# Mutating a minibinder against a KTSC domain-containing protein

The target is a bacterial KTSC domain-containing protein.

Target sequence: MQSYRNLAGNSGVEAFDILTDGIWVRFVNGGTYLYDYRVPGRAHVEQMKRLARAGRGLSSYISRSGAQYAERID

Starting binder sequence: QEITREEARAMFSRPENREILRKYYRYYARRGYPDFAFLSLYAGLFQKHFGRPPSLSDVRIARAVFEEMEAEFAQ

Modelled complex:
Amino acid sequence: MQSYRNLAGNSGVEAFDILTDGIWVRFVNGGTYLYDYRVPGRAHVEQMKRLARAGRGLSSYISRSGAQYAERID
Amino acid sequence: QEITREEARAMFSRPENREILRKYYRYYARRGYPDFAFLSLYAGLFQKHFGRPPSLSDVRIARAVFEEMEAEFAQ
């Protein structure tokens, strides 16, 4: 899992991992969430990958877009 | 075009990977699986070994194989 750079300094996202068909997102409050091509769909996942690599906007995107996660890991 | 169980076992059996996995197994066995640190370690090993990011299917296959090999990492 890659550390999220958090360039804005106020993100709730701590880290992420890129999969070919998904992205795992770790939040600072705990919990790791899977977003994949089935849920919430490829368009969301690919945007989330772009924002994760950029280190900016990922948490806001998830909150505002309504993207749902496929699975949660404690 | 998911990995096979044999390929996953081969990856986990390489000396350089085995040493890393044994260290992380001992640390994370007390904390449970999956957790973000194991997932991050696995994705990195996969990328290095296979030259691509894993798919969800690859992760599930490799996790199952790793759990079968647990005794080898507990030593």

Every structure and outcome here is a computed prediction, and none has been measured.

## Round 1: serine 40 to glutamate

What happens when binder serine 40 becomes glutamate? Predicted binding is greatly reduced. Ser40, in helix 3, rests against target Met1 and hydrogen-bonds to its backbone. With glutamate, the binder cannot be placed reliably, perhaps because a longer, charged side chain fits poorly here. The starting design remains the baseline.

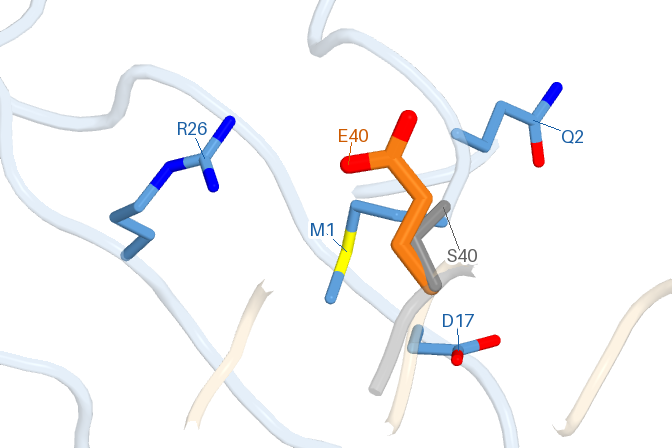
Binder serine 40 (gray) to glutamate (orange), with target Met1, Gln2, Asp17 and Arg26 in blue. In every panel, a dashed line is a polar contact in that particular model; a bond that most other predictions lack is treated as absent in the text.

## Round 2: proline 53 to lysine

How does lysine fare in place of binder proline 53? Predicted affinity is lower, so proline stays. This loop residue lies against target Thr20, whereas the lysine variant has no dependable bound arrangement from which to read a cause.

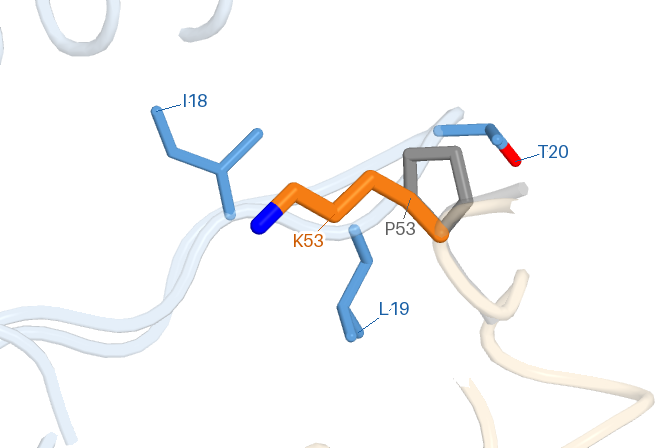
Proline 53 to lysine, beside target Ile18, Leu19 and Thr20.

## Round 3: aspartate 35 to glutamine

What does changing binder aspartate 35 to glutamine do? The variant is predicted to bind more weakly and is set aside. Asp35, in helix 3, grazes target Ile73, and glutamine also brushes Asp74. Binder Tyr42 gains contacts with target Leu19 and Trp24, and binder Ala43 with target Asp17. However, binder Leu39 and Ser40 lose target Trp24 and Met1, respectively, suggesting an unfavorable shift of the helix.

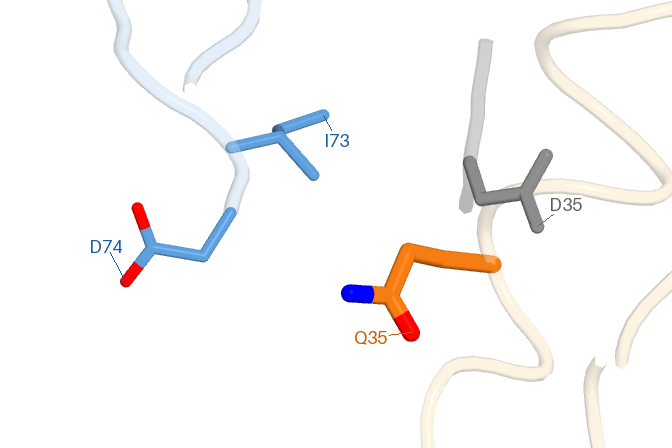
Aspartate 35 to glutamine, near target Ile73 and Asp74.

## Round 4: leucine 56 to alanine

What if binder leucine 56 is shortened to alanine? Predicted affinity is much lower, and the baseline holds. Leu56, in helix 4, nestles against target Leu19, Asp21, Leu34 and Asp36, with its backbone hydrogen-bonded to Asp21. The alanine variant's placement is uncertain; a methyl group probably covers too little of the target's leucines.

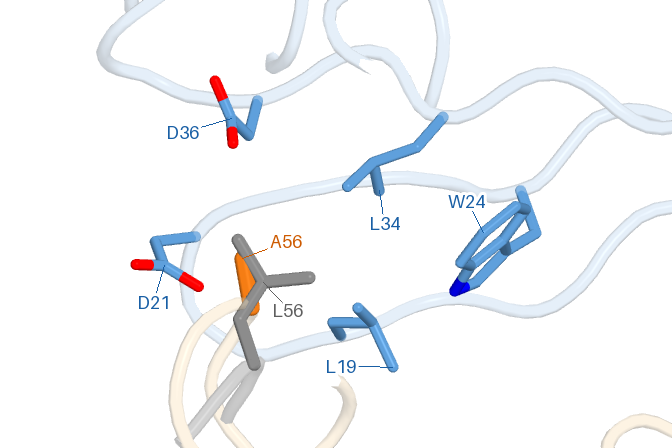
Leucine 56 to alanine, among target Leu19, Asp21, Leu34 and Asp36.

## Round 5: leucine 39 to alanine

How does binder leucine 39 respond to becoming alanine? Predicted binding is sharply reduced, so leucine is retained. Leu39, in helix 3, leans on target Trp24. Alanine yields no well-defined complex, plausibly because it leaves that aromatic ring uncovered.

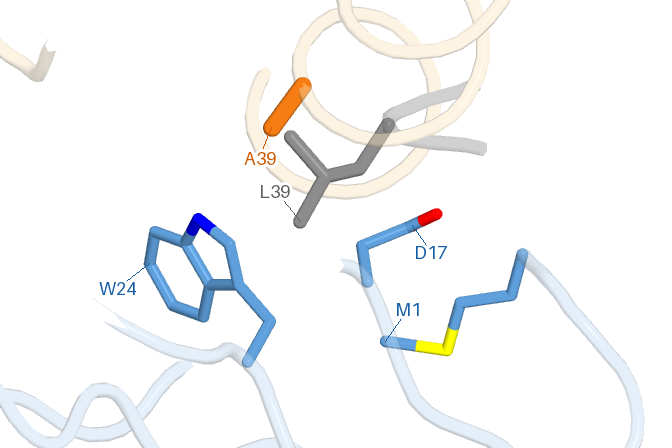
Leucine 39 to alanine, with target Met1, Asp17 and Trp24.

## Round 6: leucine 56 to phenylalanine

What comes of enlarging binder leucine 56 to phenylalanine? The design is predicted to bind far more weakly and is dropped. Leucine's fit against target Leu19 and Leu34 gives way to an uncertain arrangement. Phenylalanine is also hydrophobic, so its bulk or flat shape is the likely problem.

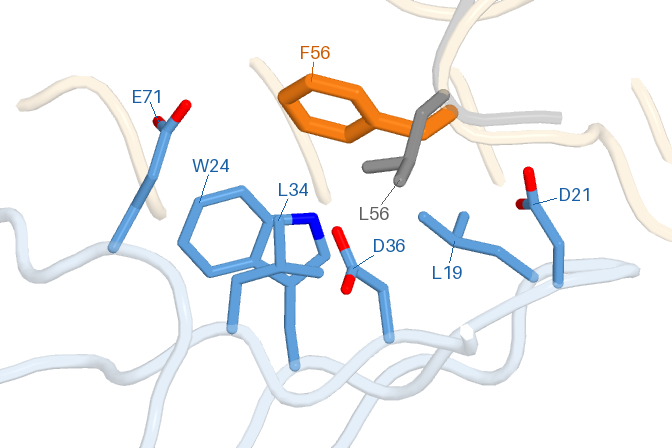
Leucine 56 to phenylalanine, near target Leu19, Trp24 and Leu34.

## Round 7: proline 34 to tryptophan

What is the effect of turning binder proline 34 into tryptophan? Predicted binding is reduced, and proline stays. Pro34, in helix 3, has no consistent contact with the target, and the variant cannot be positioned with confidence. The contacts do not explain this result.

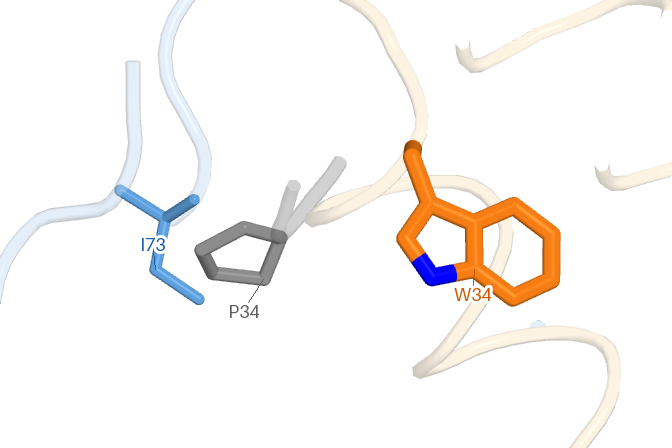
Proline 34 to tryptophan, overlaid on the baseline's pose near target Ile73.

## Round 8: leucine 39 to arginine

How does arginine compare with binder leucine 39? Predicted affinity is far lower, so the baseline stands. Where leucine meets target Trp24, arginine produces no reliable interface. Together with the alanine result, this suggests a need for a sizeable nonpolar side chain.

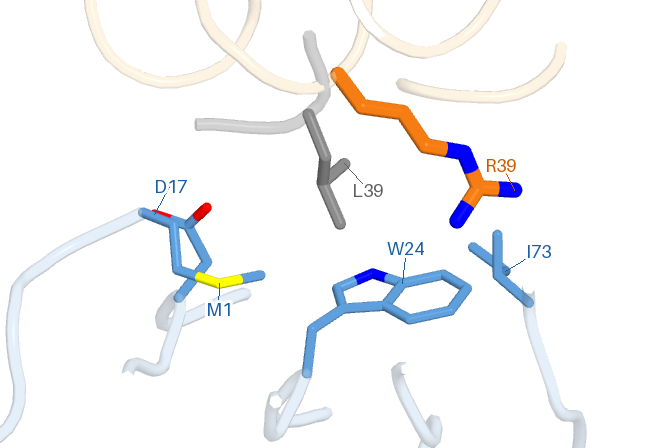
Leucine 39 to arginine, overlaid on the baseline's pose with target Met1, Asp17, Trp24 and Ile73.

## Round 9: leucine 56 to asparagine

What happens when binder leucine 56 becomes asparagine? Predicted binding is greatly reduced, and the mutation is discarded. No convincing complex emerges. Asparagine is close to leucine in size, but its polar amide probably makes a poor partner for target Leu19 and Leu34.

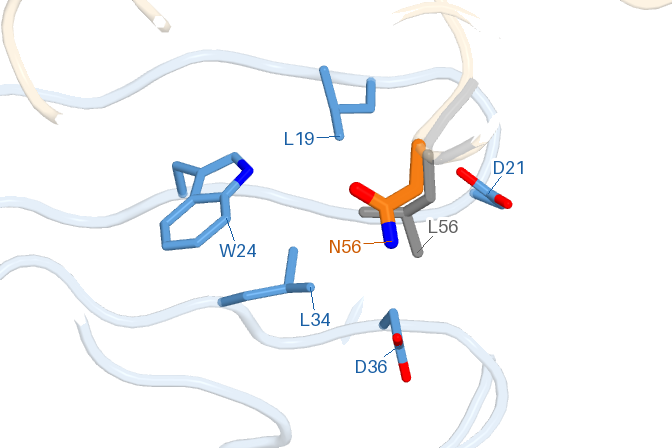
Leucine 56 to asparagine, beside target Leu19, Asp21, Leu34 and Asp36.

## Round 10: proline 54 to leucine

What does leucine do in place of binder proline 54? The variant is predicted to bind much more weakly, so proline remains. Pro54 touches target Leu19 and forms a backbone-to-backbone hydrogen bond with target Thr20. Leucine leaves the binding mode unresolved. Proline's ring restricts the backbone and may hold the loop ready for that bond.

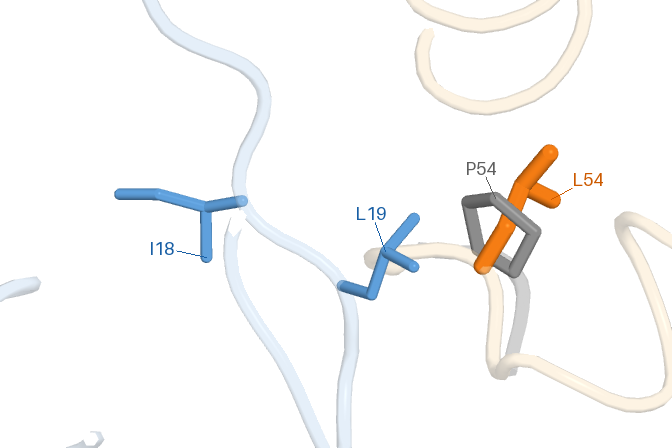
Proline 54 to leucine, next to target Ile18 and Leu19.

## Round 11: leucine 56 to valine

What if binder leucine 56 becomes valine? Predicted binding is improved, making this the new baseline. Val56 gives up target Asp36 but keeps Leu19, Asp21 and Leu34, along with the hydrogen bond to Asp21. Binder Val59 now reaches target Leu19 too. The compact, branched side chain may let helix 4 settle closer while still covering the hydrophobic patch.

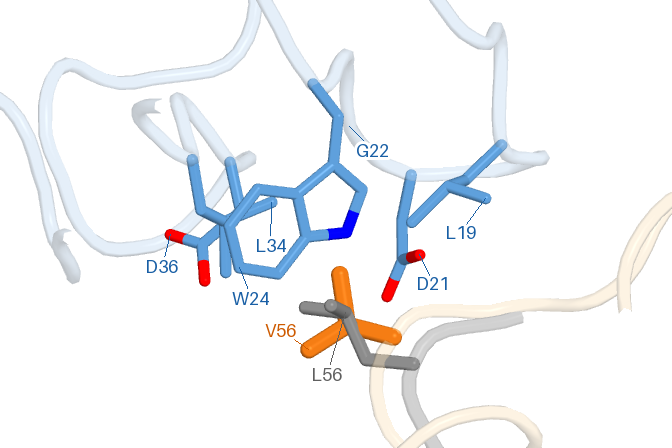
Leucine 56 to valine, among target Leu19, Asp21, Leu34 and Asp36.

## Round 12: arginine 63 to leucine

How does changing binder arginine 63 to leucine turn out? Predicted affinity is lower, so arginine stays. Arg63, in helix 4, skims target Ile73, while leucine makes no lasting contact. Binder Asp35 also loses target Ile73, although binder Phe36 gains target Ala15. Arginine's reach may help keep this edge engaged.

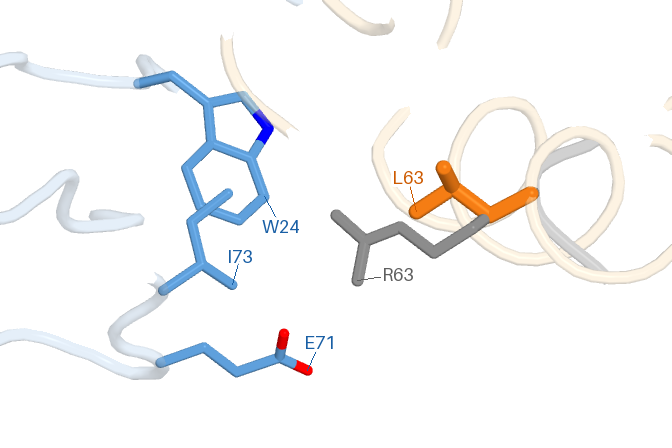
Arginine 63 to leucine, with target Trp24, Glu71 and Ile73.

## Round 13: proline 53 to glutamine

How does glutamine fare in place of binder proline 53? The design is predicted to bind more tightly and becomes the baseline. Proline touches only target Thr20; glutamine lies along target Ile18, Leu19 and Thr20 and hydrogen-bonds to the backbones of Ile18 and Thr20. Its amide can both donate and accept hydrogen bonds, which may explain why it differs from lysine.

Elsewhere, binder Leu39 gains target Thr32. Binder Ser40 loses its hold on target Met1, and binder Arg60 its salt bridge to target Glu71, so both appear dispensable.

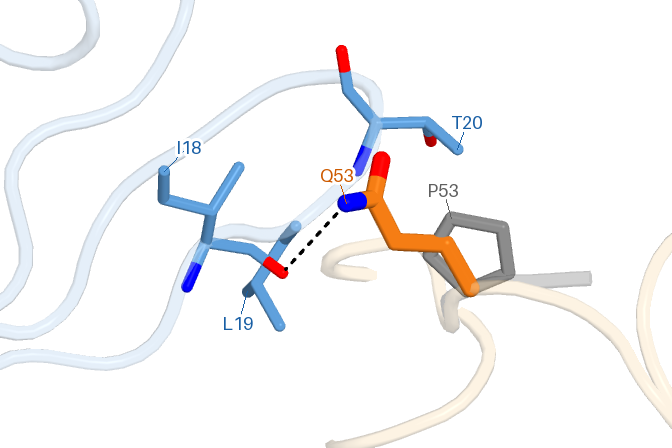
Proline 53 to glutamine, alongside target Ile18, Leu19 and Thr20.

## Round 14: leucine 39 to phenylalanine

What comes of enlarging binder leucine 39 to phenylalanine? Predicted affinity is higher, and the mutation joins the baseline. Leu39 contacts target Trp24, Thr32 and Ile73. Phe39 keeps Trp24 and Ile73 and trades Thr32 for target Met1, with which it also forms a hydrogen bond between backbones. The broad ring seems to fill this nonpolar surface more fully.

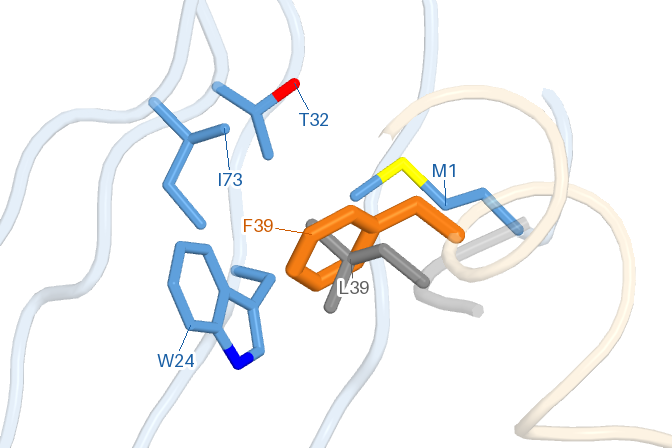
Leucine 39 to phenylalanine, with target Met1, Trp24, Thr32 and Ile73.

## Round 15: methionine 11 to phenylalanine

What happens when binder methionine 11 becomes phenylalanine? Predicted binding is strongly reduced, so methionine is kept. Neither side chain at this helix 1 position steadily contacts the target. Yet binder Phe39 stops pressing against target Met1, and binder Tyr42 loses target Asp17, which binder Ala43 now touches. The rigid ring may disturb the binder's internal packing and displace helix 3.

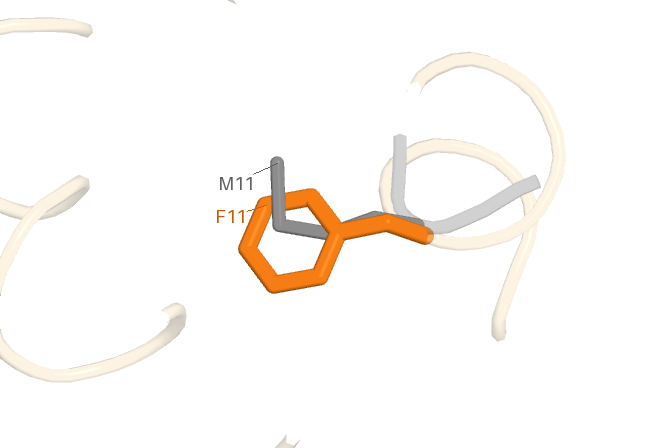
Methionine 11 to phenylalanine, with no target residue near enough to show.

## Round 16: tyrosine 42 to isoleucine

How does isoleucine compare with binder tyrosine 42? Predicted affinity is much lower, and the baseline holds. Tyr42, in helix 3, sits against target Asp17 and hydrogen-bonds to it; isoleucine does neither. Binder Phe39 also loses target Met1, and binder Gln53 its hydrogen bond to target Ile18. New links from binder Phe36 and Ser40 to target Met1, and binder Arg60 to target Glu71, apparently cannot compensate.

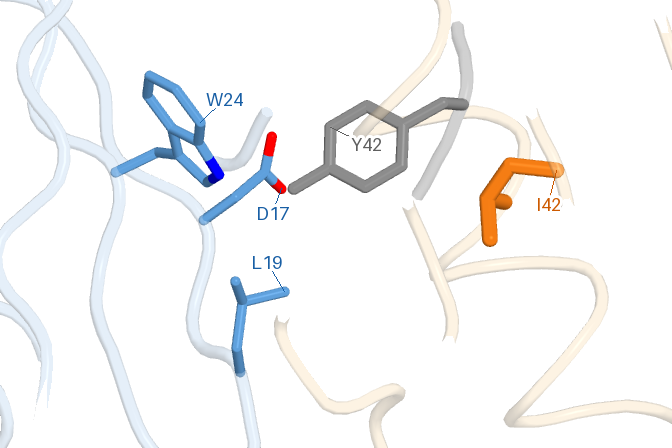
Tyrosine 42 to isoleucine, near target Asp17, Leu19 and Trp24.

## Round 17: tyrosine 42 to phenylalanine

What if binder tyrosine 42 becomes phenylalanine? The variant is predicted to bind more weakly, so tyrosine stays. Without the hydroxyl, this residue loses target Asp17, and binder Phe39 no longer rests on target Met1. Binder Ala43 and Val59 gain target Asp17 and Trp24, respectively. The penalty is smaller than with isoleucine, suggesting that both ring and hydroxyl contribute.

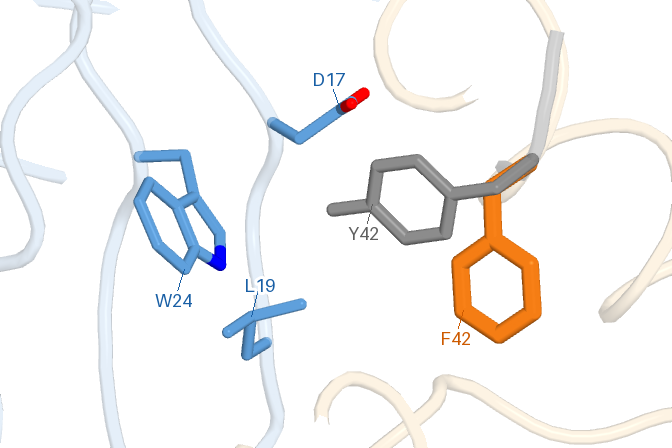
Tyrosine 42 to phenylalanine, near target Asp17, Leu19 and Trp24.

## Round 18: serine 40 to glutamate

What does binder serine 40 to glutamate do on the current baseline? Predicted binding is again greatly reduced, and serine remains. Ser40 now only grazes target Met1. Glutamate forms a salt bridge with target Arg26, and binder Arg60 regains its own with target Glu71. However, binder Tyr42 and Gln53 lose their hydrogen bonds to target Asp17 and Ile18, and binder Arg63 leaves target Ile73. Accommodating glutamate may pull the interface out of alignment.

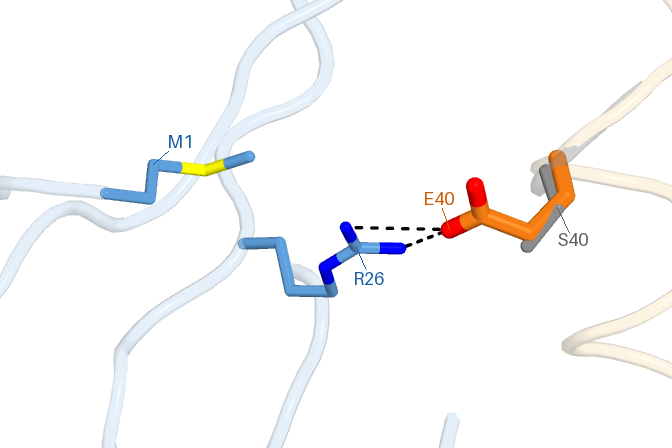
Serine 40 to glutamate, with target Met1 and Arg26.

## The resulting design

The best design carries leucine 56 to valine, proline 53 to glutamine and leucine 39 to phenylalanine. Its predicted affinity is much higher than the starting design's, and its interface is modelled with confidence.

Final binder sequence: QEITREEARAMFSRPENREILRKYYRYYARRGYPDFAFFSLYAGLFQKHFGRQPSVSDVRIARAVFEEMEAEFAQ

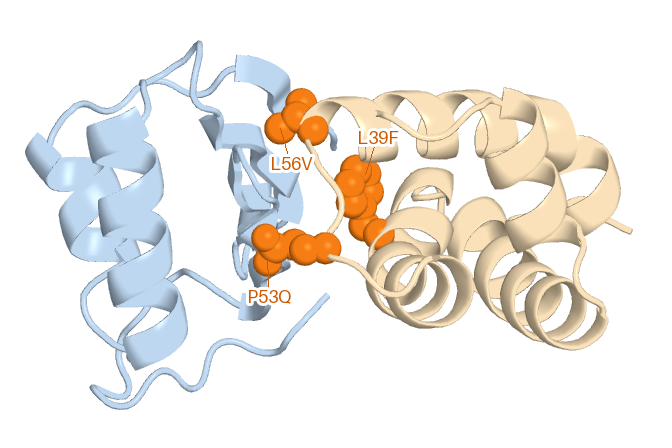
The final complex, with the target pale blue, the binder pale orange and the mutated side chains as orange spheres.

## What this target wants from a binder

The predictions favor nonpolar side chains sized to their sites. Binder position 39 does best with phenylalanine against target Met1, Trp24 and Ile73, and poorly with alanine or arginine. Binder position 56 prefers compact valine against target Leu19 and Leu34, supported by binder Val59; alanine, phenylalanine and asparagine are strongly disfavored.

They also favor well-placed hydrogen bonds: binder Gln53 and Pro54 along the target backbone from Ile18 to Thr20, and binder Tyr42 at target Asp17. Around these, binder Phe36 meets target Arg26, binder Asp35 and Arg63 meet target Ile73, and Arg63 forms a salt bridge with target Glu71.

Finally, the predictions argue against glutamate at binder position 40, lysine at 53, leucine at 54 or 63, and bulky rings at 11 or 34. A new contact, even a salt bridge, has to be weighed against what the rest of the interface loses.